# Shaping a nanobody against TsaE

A phenylalanine on a β-strand presents its aromatic ring amid the valines and acidic residues of one face of TsaE, a tRNA threonylcarbamoyladenosine biosynthesis protein from Bacillota. That face is the target site, and the binder is a nanobody.

Target sequence: MRTVRIRNERETGEFGRQLAEQLNPGDIVALVGDLGTGKTTLTRAIARGLGVTEPVTSPTFTIVKEYRSGRIPLFHFDVYRLKDGEELLETGAQEYFDAGGVCVIEWADQIAELLPDETKVIFISYGEQEGERICQCTF

Starting nanobody: EVQLVESGGGLVQPGRSLTLSCAASGSTVSINAAGWYRQAPGKQRELVAAILNKQTAYADSVKGRFTISRDNAKNSIYLQMNSLRPEDTALYYCARWDATGGGFNYWGQGTQVTVSS

Predicted starting complex, target first:
């Protein structure tokens, strides 16, 4: 477990690159934090670190979007609009957990009951100064 | 509306233990992600422990000494604090991240922990 203090978007990019180096097929990364804490910015940094070449956008309406241009398939979830894991099951999107890629899940607390025990969790909160974020990682 | 009430604080000697409790109301099964913050006089609030299901994270300063847990049946969140040090002295708050609340962090009044001989 570690705490990472991020002061700006450049440091978000560096952290995301470091995270991408640790990721393997089958990994699930859960991002938990309030609106505006930079979950999507961190997701873009992870995708860039995996070598994803297309623009990465939050799939708020579609729940999940696939990116296969990097070294590992990336499955980007945004579950903000879901009430619980049962709604995710109704879409079938949880099948991506076993599809041999890396899942990055924004707002993962909405579906916490479906997450495997080995999920890598990052809790993101605001820091002391403007633009500052604190990431506390379970890994 | 979720209401949070912290308890279990007090004055203890260094090296001793305390268990903090946080009771949540207004929800029967909704707390999958929660945390404990602390604020010492003149300092900013610090997230010291967080939980999502079985996954936990801790600030470096408390790792190995503090344990966060939750009991969904009692709708409660706990912080077990072992090997307390004077620098753990602070007002401790529990908090819940609730996406449906539009980014609300729910906070109680806090429970004071003072570690002193």
């Amino acid at each position: 477990m570690r705490t990472v203090r991020i002061r700006n978007e450049r440091e978000t990019g560096e952290f995301g690159r470091q995270l991408a180096e640790q990721l393997n097929p089958g990994d699930i990364v859960a991002l938990v934090g309030d609106l505006g804490t930079g979950k999507t910015t961190l997701t873009r940094a992870i995708a860039r670190g995996l070598g994803v070449t297309e623009p990465v956008t939050s799939p708020t309406f579609t729940i999940v979007k696939e990116y296969r241009s990097g070294r590992i398939p990336l499955f980007h979830f945004d579950v903000y609009r879901l009430k619980d894991g049962e709604e995710l099951l109704e879409t079938g999107a949880q099948e991506y957990f076993d599809a041999g890629g890396v899942c990055v899940i924004e707002w993962a607390d909405q579906i916490a009951e479906l997450l495997p025990d080995e999920t890598k969790v990052i809790f993101i909160s605001y820091g002391e100064q403007e633009g500052e974020r604190i990431c506390q990682c379970t890994f | 509306e979720v209401q949070l009430v912290e308890s279990g604080g007090g004055l203890v000697q260094p090296g001793r233990s305390l268990t903090l409790s946080c009771a949540a109301s207004g929800s029967t099964v909704s707390i999958n992600a929660a945390g404990w913050y602390r604020q010492a006089p003149g300092k900013q609030r610090e997230l010291v422990a967080a939980i999502l299901n079985k996954q936990t994270a801790y600030a470096d300063s408390v790792k190995g000494r503090f344990t966060i847990s939750r009991d969904n049946a009692k709708n409660s969140i706990y912080l077990q604090m072992n090997s307390l040090r004077p620098e753990d002295t602070a007002l401790y708050y529990c908090a819940r991240w609730d996406a449906t609340g539009g980014g609300f962090n729910y906070w109680g009044q806090g429970t004071q922990v003072t570690v002193s001989s």

All structures and outcomes here are computed predictions, and none comes from an experiment. Numbering runs sequentially along each chain, with no antibody scheme. Each step mutates the working design, the best nanobody so far. Mutated residues belong to the binder, and the partners they contact belong to the target.

## 1. Y58R and A59S

In CDR2, Y58 rests on target M1, while A59 only grazes M1, T3 and Q136. The pair is predicted to be neutral and is not kept. R58 and S59 make only glancing contacts, suggesting that these side chains contribute little.

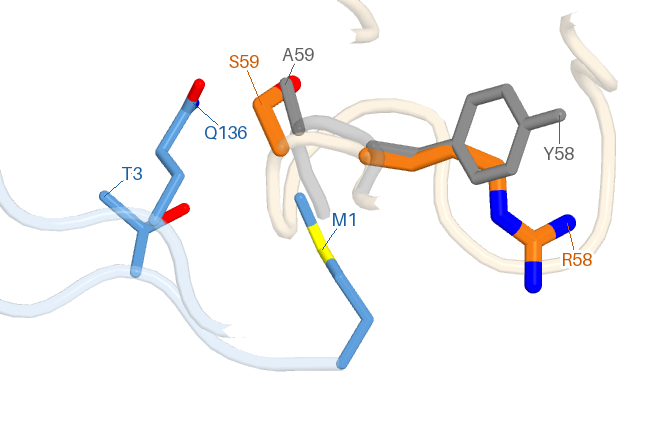
Y58R and A59S near target M1, T3 and Q136, with old side chains gray, new ones orange and target residues blue. Here and below, any dashes link polar atoms that lie close in one sampled model; the text follows the consensus of the predictions, so the two can differ.

## 2. Q55G

Q55 in CDR2 hydrogen-bonds to the backbone of target D117 and T119 and lies against V121. Glycine ranks worse, so glutamine stays. The variant has no reliable modelled pose, but losing those bonds and loosening the loop are plausible costs.

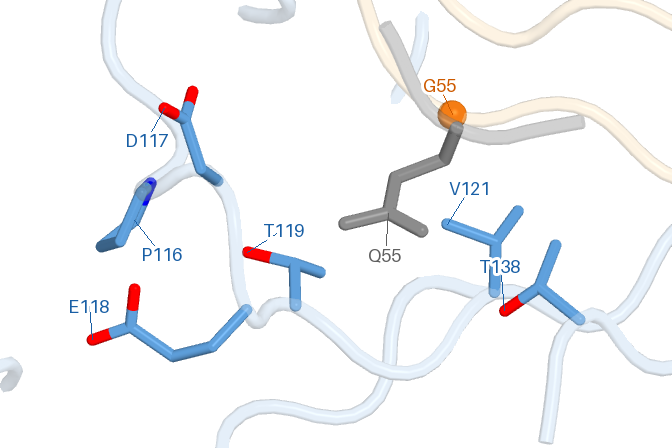
Q55G laid onto the earlier pose, beside target D117, T119 and V121.

## 3. A50M

The methyl group of A50, in CDR2, meets target F123. The calculation disfavors methionine, and it is dropped. M50 reaches M1 and Q136 as well as F123, but binder L47 and A57 lose their hold on Q136, including a backbone hydrogen bond from L47. The longer side chain seems to displace its neighbors.

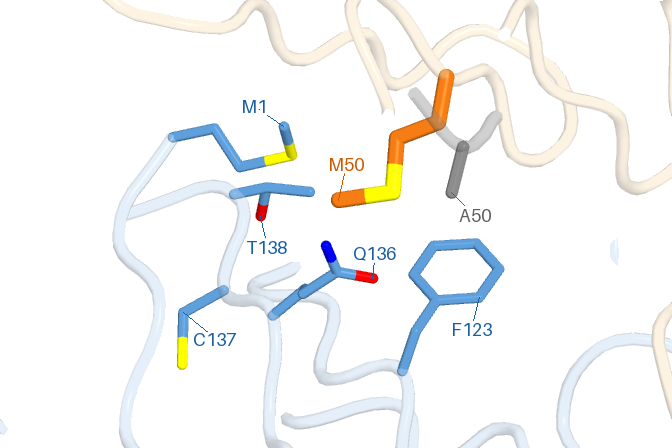
A50M with target M1, F123 and Q136.

## 4. N53R and G103H

N53 in CDR2 hydrogen-bonds to the backbone of target A112, and G103 in CDR3 brushes D34. The ranking holds about level, leaving the working design unchanged. R53 bonds to the L115 backbone and forms a salt bridge with D117, while H103 stays peripheral. Losses elsewhere, such as the bond from binder N105 to D34, may offset these gains.

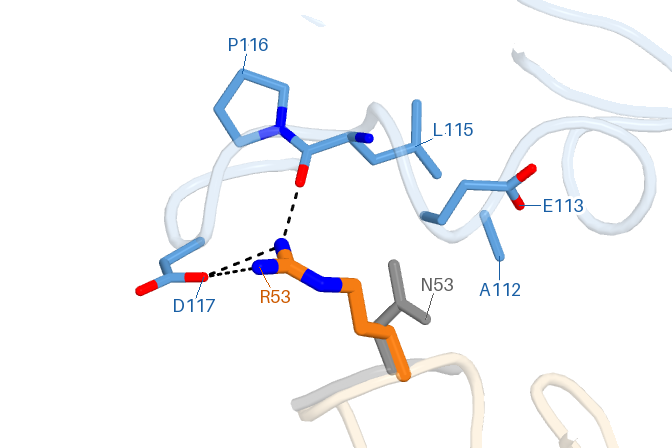
N53R with target A112, L115 and D117.

## 5. N105P

N105 in CDR3 hydrogen-bonds to target D34. The proline variant outperforms in silico and becomes the working design. P105 has no persistent target contact, so its contacts do not explain the gain. Proline restricts the backbone and may help hold CDR3 in a suitable shape.

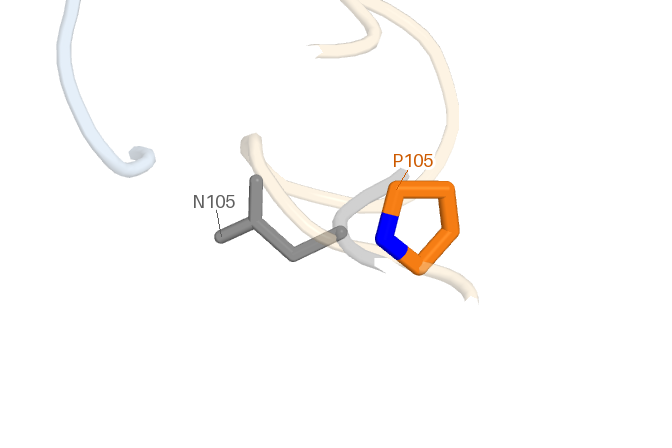
N105P, with the old binder laid onto the new pose and no target residue close enough to draw.

## 6. D98Y

D98 in CDR3 skims target D109 and Q110. Tyrosine is predicted to be neutral, and aspartate remains. Y98 lies against W107 and Q110, but binder A99 loses both of them along with Y80. One residue appears to take over its neighbor's surface with no net benefit.

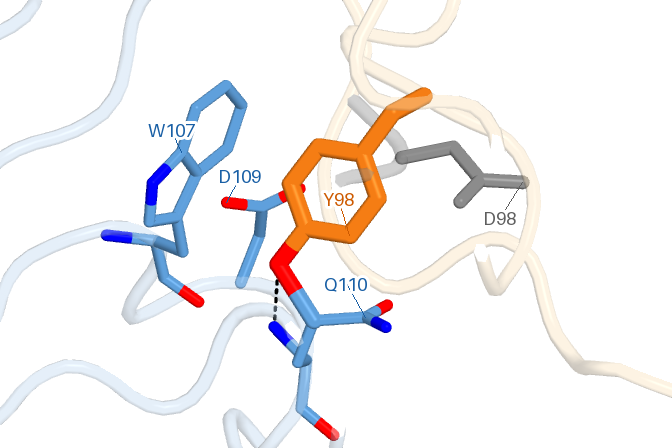
D98Y with target W107, D109 and Q110.

## 7. T100L

T100 in CDR3 has no lasting contact with the target. Leucine ranks about the same and is not adopted. It finds no regular partner either, and added hydrophobicity presumably offers little without a surface to cover.

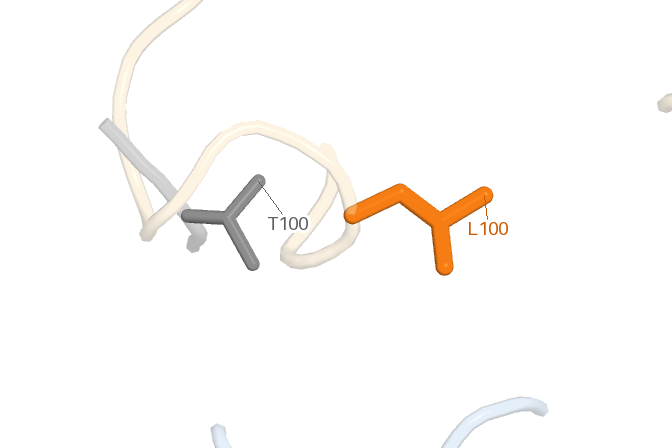
T100L, with the old binder laid onto the new pose and no target residue within drawing range.

## 8. N53I and G102W

N53 bonds to the backbone of target A112, while G102 in CDR3 grazes L35. Together the mutations rank far worse and are discarded. The complex cannot be modelled with confidence. A lost hydrogen bond or a bulky ring in place of a flexible glycine could be responsible, and this step alone cannot separate them.

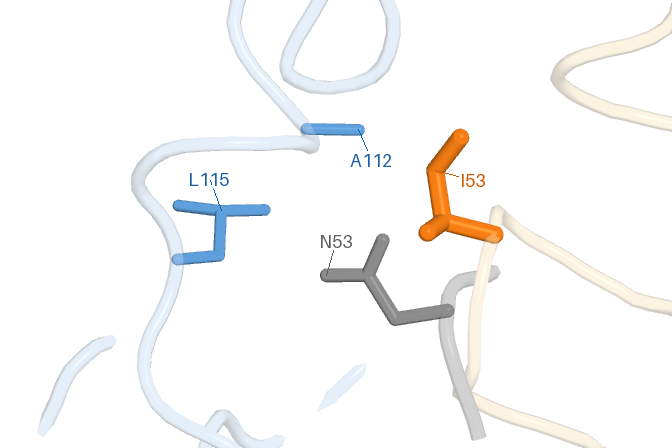
N53I with target A112 and L115.

## 9. N53I and A57L

The same replacement of N53, the partner of target A112, now accompanies a mutation of CDR2 residue A57, which touches F123 and Q136. This pair is predicted to be neutral and is not kept. In a shifted pose, I53 contacts V32, D109, A112, L115 and V121, while L57 meets M1, Q136 and T138. Isoleucine can evidently be accommodated, making G102W the likelier cause in step 8.

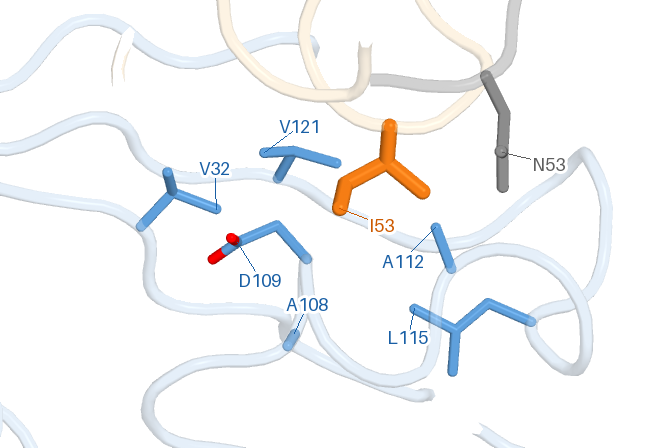
N53I among target V32, D109, A112, L115 and V121.

## 10. K54L and W97Y

K54 in CDR2 forms a salt bridge with target D117, and W97 in CDR3 covers V32, G33 and F123. The variant underperforms in silico and is set aside. L54 hardly reaches D117, and Y97 retains only V32. Losing the aromatic contact with F123 is a plausible cost, though neither mutation is tested alone.

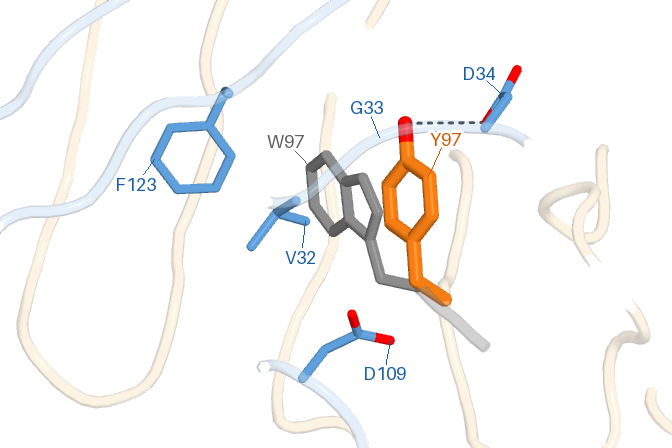
W97Y with target V32, G33 and F123.

## 11. A33Y and A50V

A33 in CDR1 sits against target D109, and A50 against F123. The pair is predicted to weaken binding, so both alanines stay. Y33 adds V32 and F123, and V50 keeps F123, but binder K43, L47 and A57 lose contacts with E128, S125 and Q136, respectively. As in step 3, bulk near F123 seems to disturb the fit elsewhere.

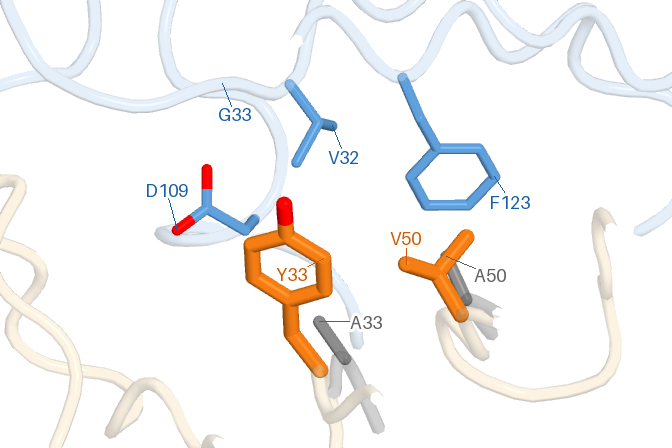
A33Y and A50V with target V32, D109 and F123.

## 12. A99F

A99 in CDR3 nestles against target Y80, W107 and Q110. Phenylalanine is predicted to be deleterious and is not retained. F99 touches D109 and Q110 but gives up both aromatic partners, probably because its ring cannot fit where the methyl group does.

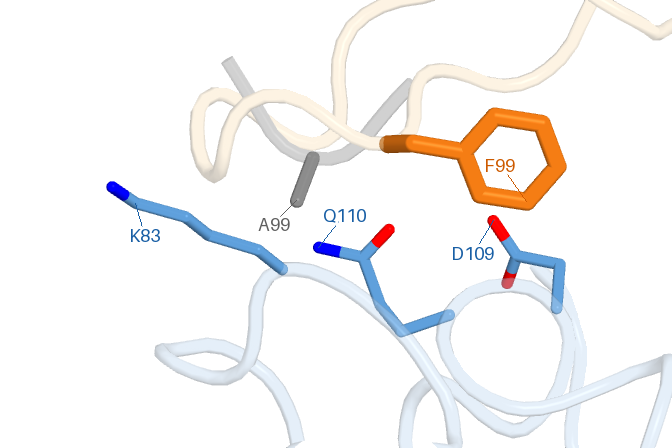
A99F near target K83, D109 and Q110, with the old binder laid onto the new pose.

## 13. N32L and W97F

N32 in CDR1 touches target A112, while W97 lies over V32, G33 and F123. This combination ranks better, and both mutations enter the working design. L32 spans helix residues A112 and E113, and F97 contacts V32, D109 and F123. Leucine may offer the helix a better nonpolar surface while the smaller ring fits more neatly, but this step cannot divide the credit.

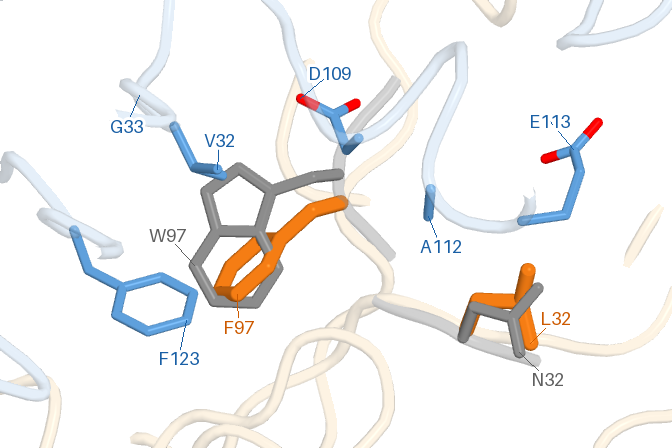
W97F and N32L with target V32, D109, A112, E113 and F123.

## 14. K54V

K54 still pairs its charge with target D117. Valine is predicted to strengthen binding and is carried forward. V54 rests against D117, binder Q55 trades its bond to the T119 backbone for one to T138, and binder F104 gains W107. An exposed salt bridge often yields little because water competes for both charges, and a compact, branched residue may seat the loop better. The leucine in step 10 is no clean comparison, since it comes with W97Y.

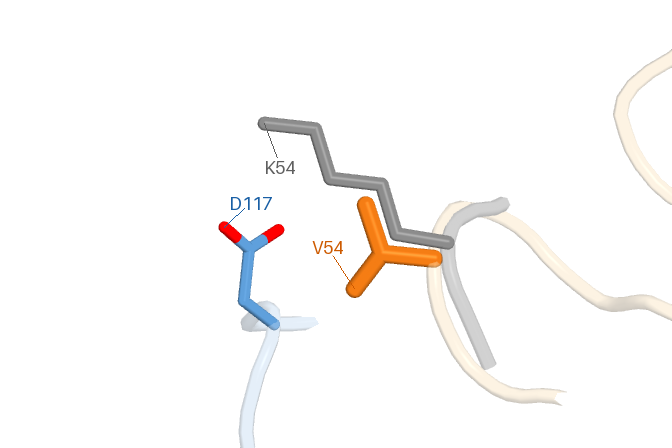
K54V beside target D117.

## 15. D98S

D98 remains at the fringe of target D109 and Q110. With serine the ranking is essentially unchanged, so the working design stands. S98 only skims W107 and D109. Taken with step 6, this suggests that the charge here matters little.

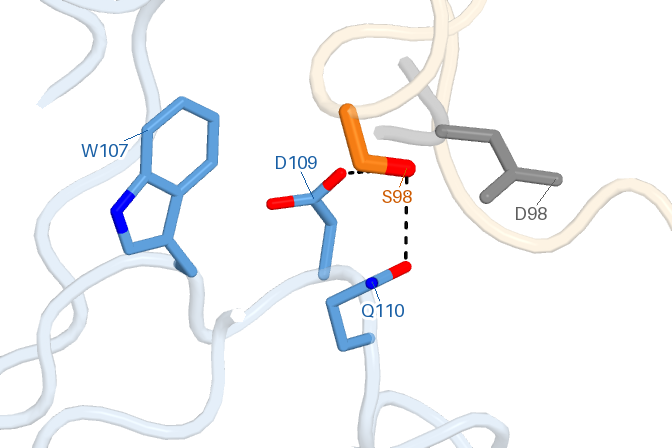
D98S with target W107, D109 and Q110.

## 16. Q55N and F104K

Q55 hydrogen-bonds to target T138 and the D117 backbone, and F104 in CDR3 covers G33, D34 and W107. The calculation strongly disfavors the pair, which is discarded. N55 touches V121 and T138 without those bonds, probably because it is a methylene shorter, and K104 finds no stable partner. Either loss could contribute.

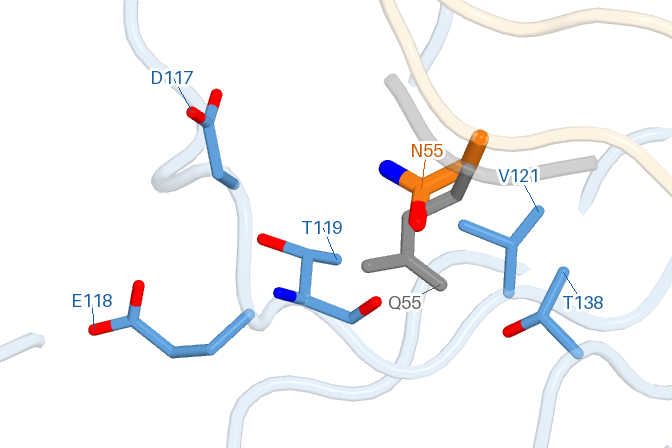
Q55N with target D117, V121 and T138.

## 17. F97W

F97 contacts target V32, D109 and F123, and this mutation restores the starting residue. Tryptophan ranks worse, so phenylalanine stays. W97 keeps V32 and D109 but loses F123, and binder A99 loses Y80, W107 and a backbone hydrogen bond to Q110. The larger ring may push CDR3 out of place. This supports a benefit of F97 in the present background, while the contribution of L32 remains unresolved.

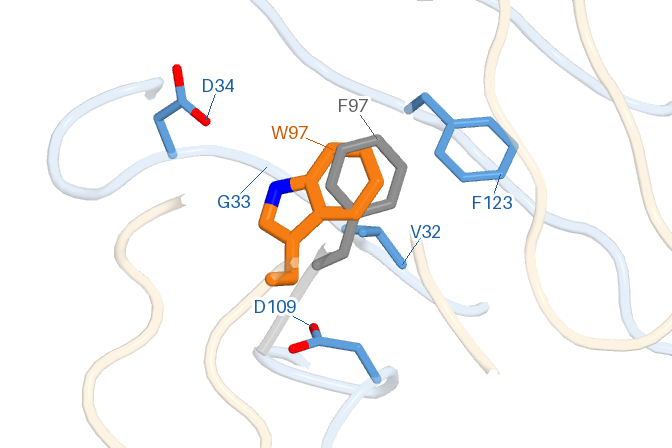
F97W with target V32, D109 and F123.

## The resulting design

The best design carries N32L, K54V, W97F and N105P. It ranks far better than the start, and its interface is predicted with confidence.

Final nanobody: EVQLVESGGGLVQPGRSLTLSCAASGSTVSILAAGWYRQAPGKQRELVAAILNVQTAYADSVKGRFTISRDNAKNSIYLQMNSLRPEDTALYYCARFDATGGGFPYWGQGTQVTVSS

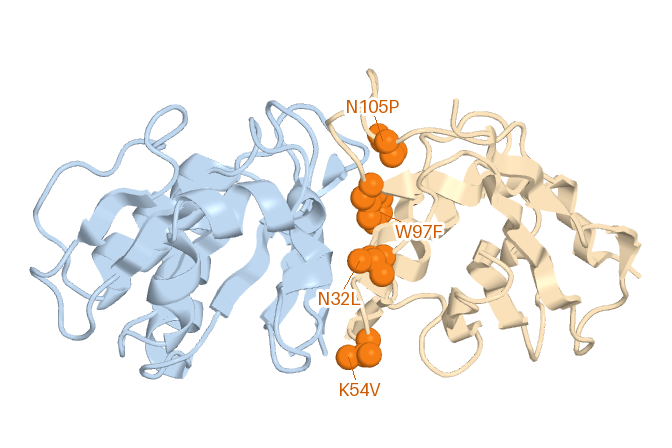
The final complex, with the target pale blue, the binder pale orange and side chains that differ from the start as orange spheres.

## What TsaE wants from a binder

The predictions favor a closely fitted nonpolar center, with binder A50, L52, A57 and F97 gathered around target F123. Phenylalanine is the preferred ring at position 97. Nearby, the favored design places a small A99 against target Y80 and W107, an aromatic F104 against G33, D34 and W107, and an aliphatic L32 on the helix.

Around that center, the predictions favor glutamine at binder position 55, long enough to hydrogen-bond to the target D117 backbone, along with valine at 54 and proline at 105. The framework extends the modelled interface through K43 and Q44 on target E128 and L47 on Q136. Binder positions 58, 59, 98 and 100 tolerate the mutations tried without benefit.

The calculations argue against enlarging binder A50 or A99 and against removing the Q55 side chain. Bulk at 33 or 102, tyrosine at 97 and lysine at 104 are also suspect, though each is seen only alongside another mutation. On this surface, a larger side chain often gains modelled contacts at its neighbors' expense, so each mutation is best judged across the whole interface.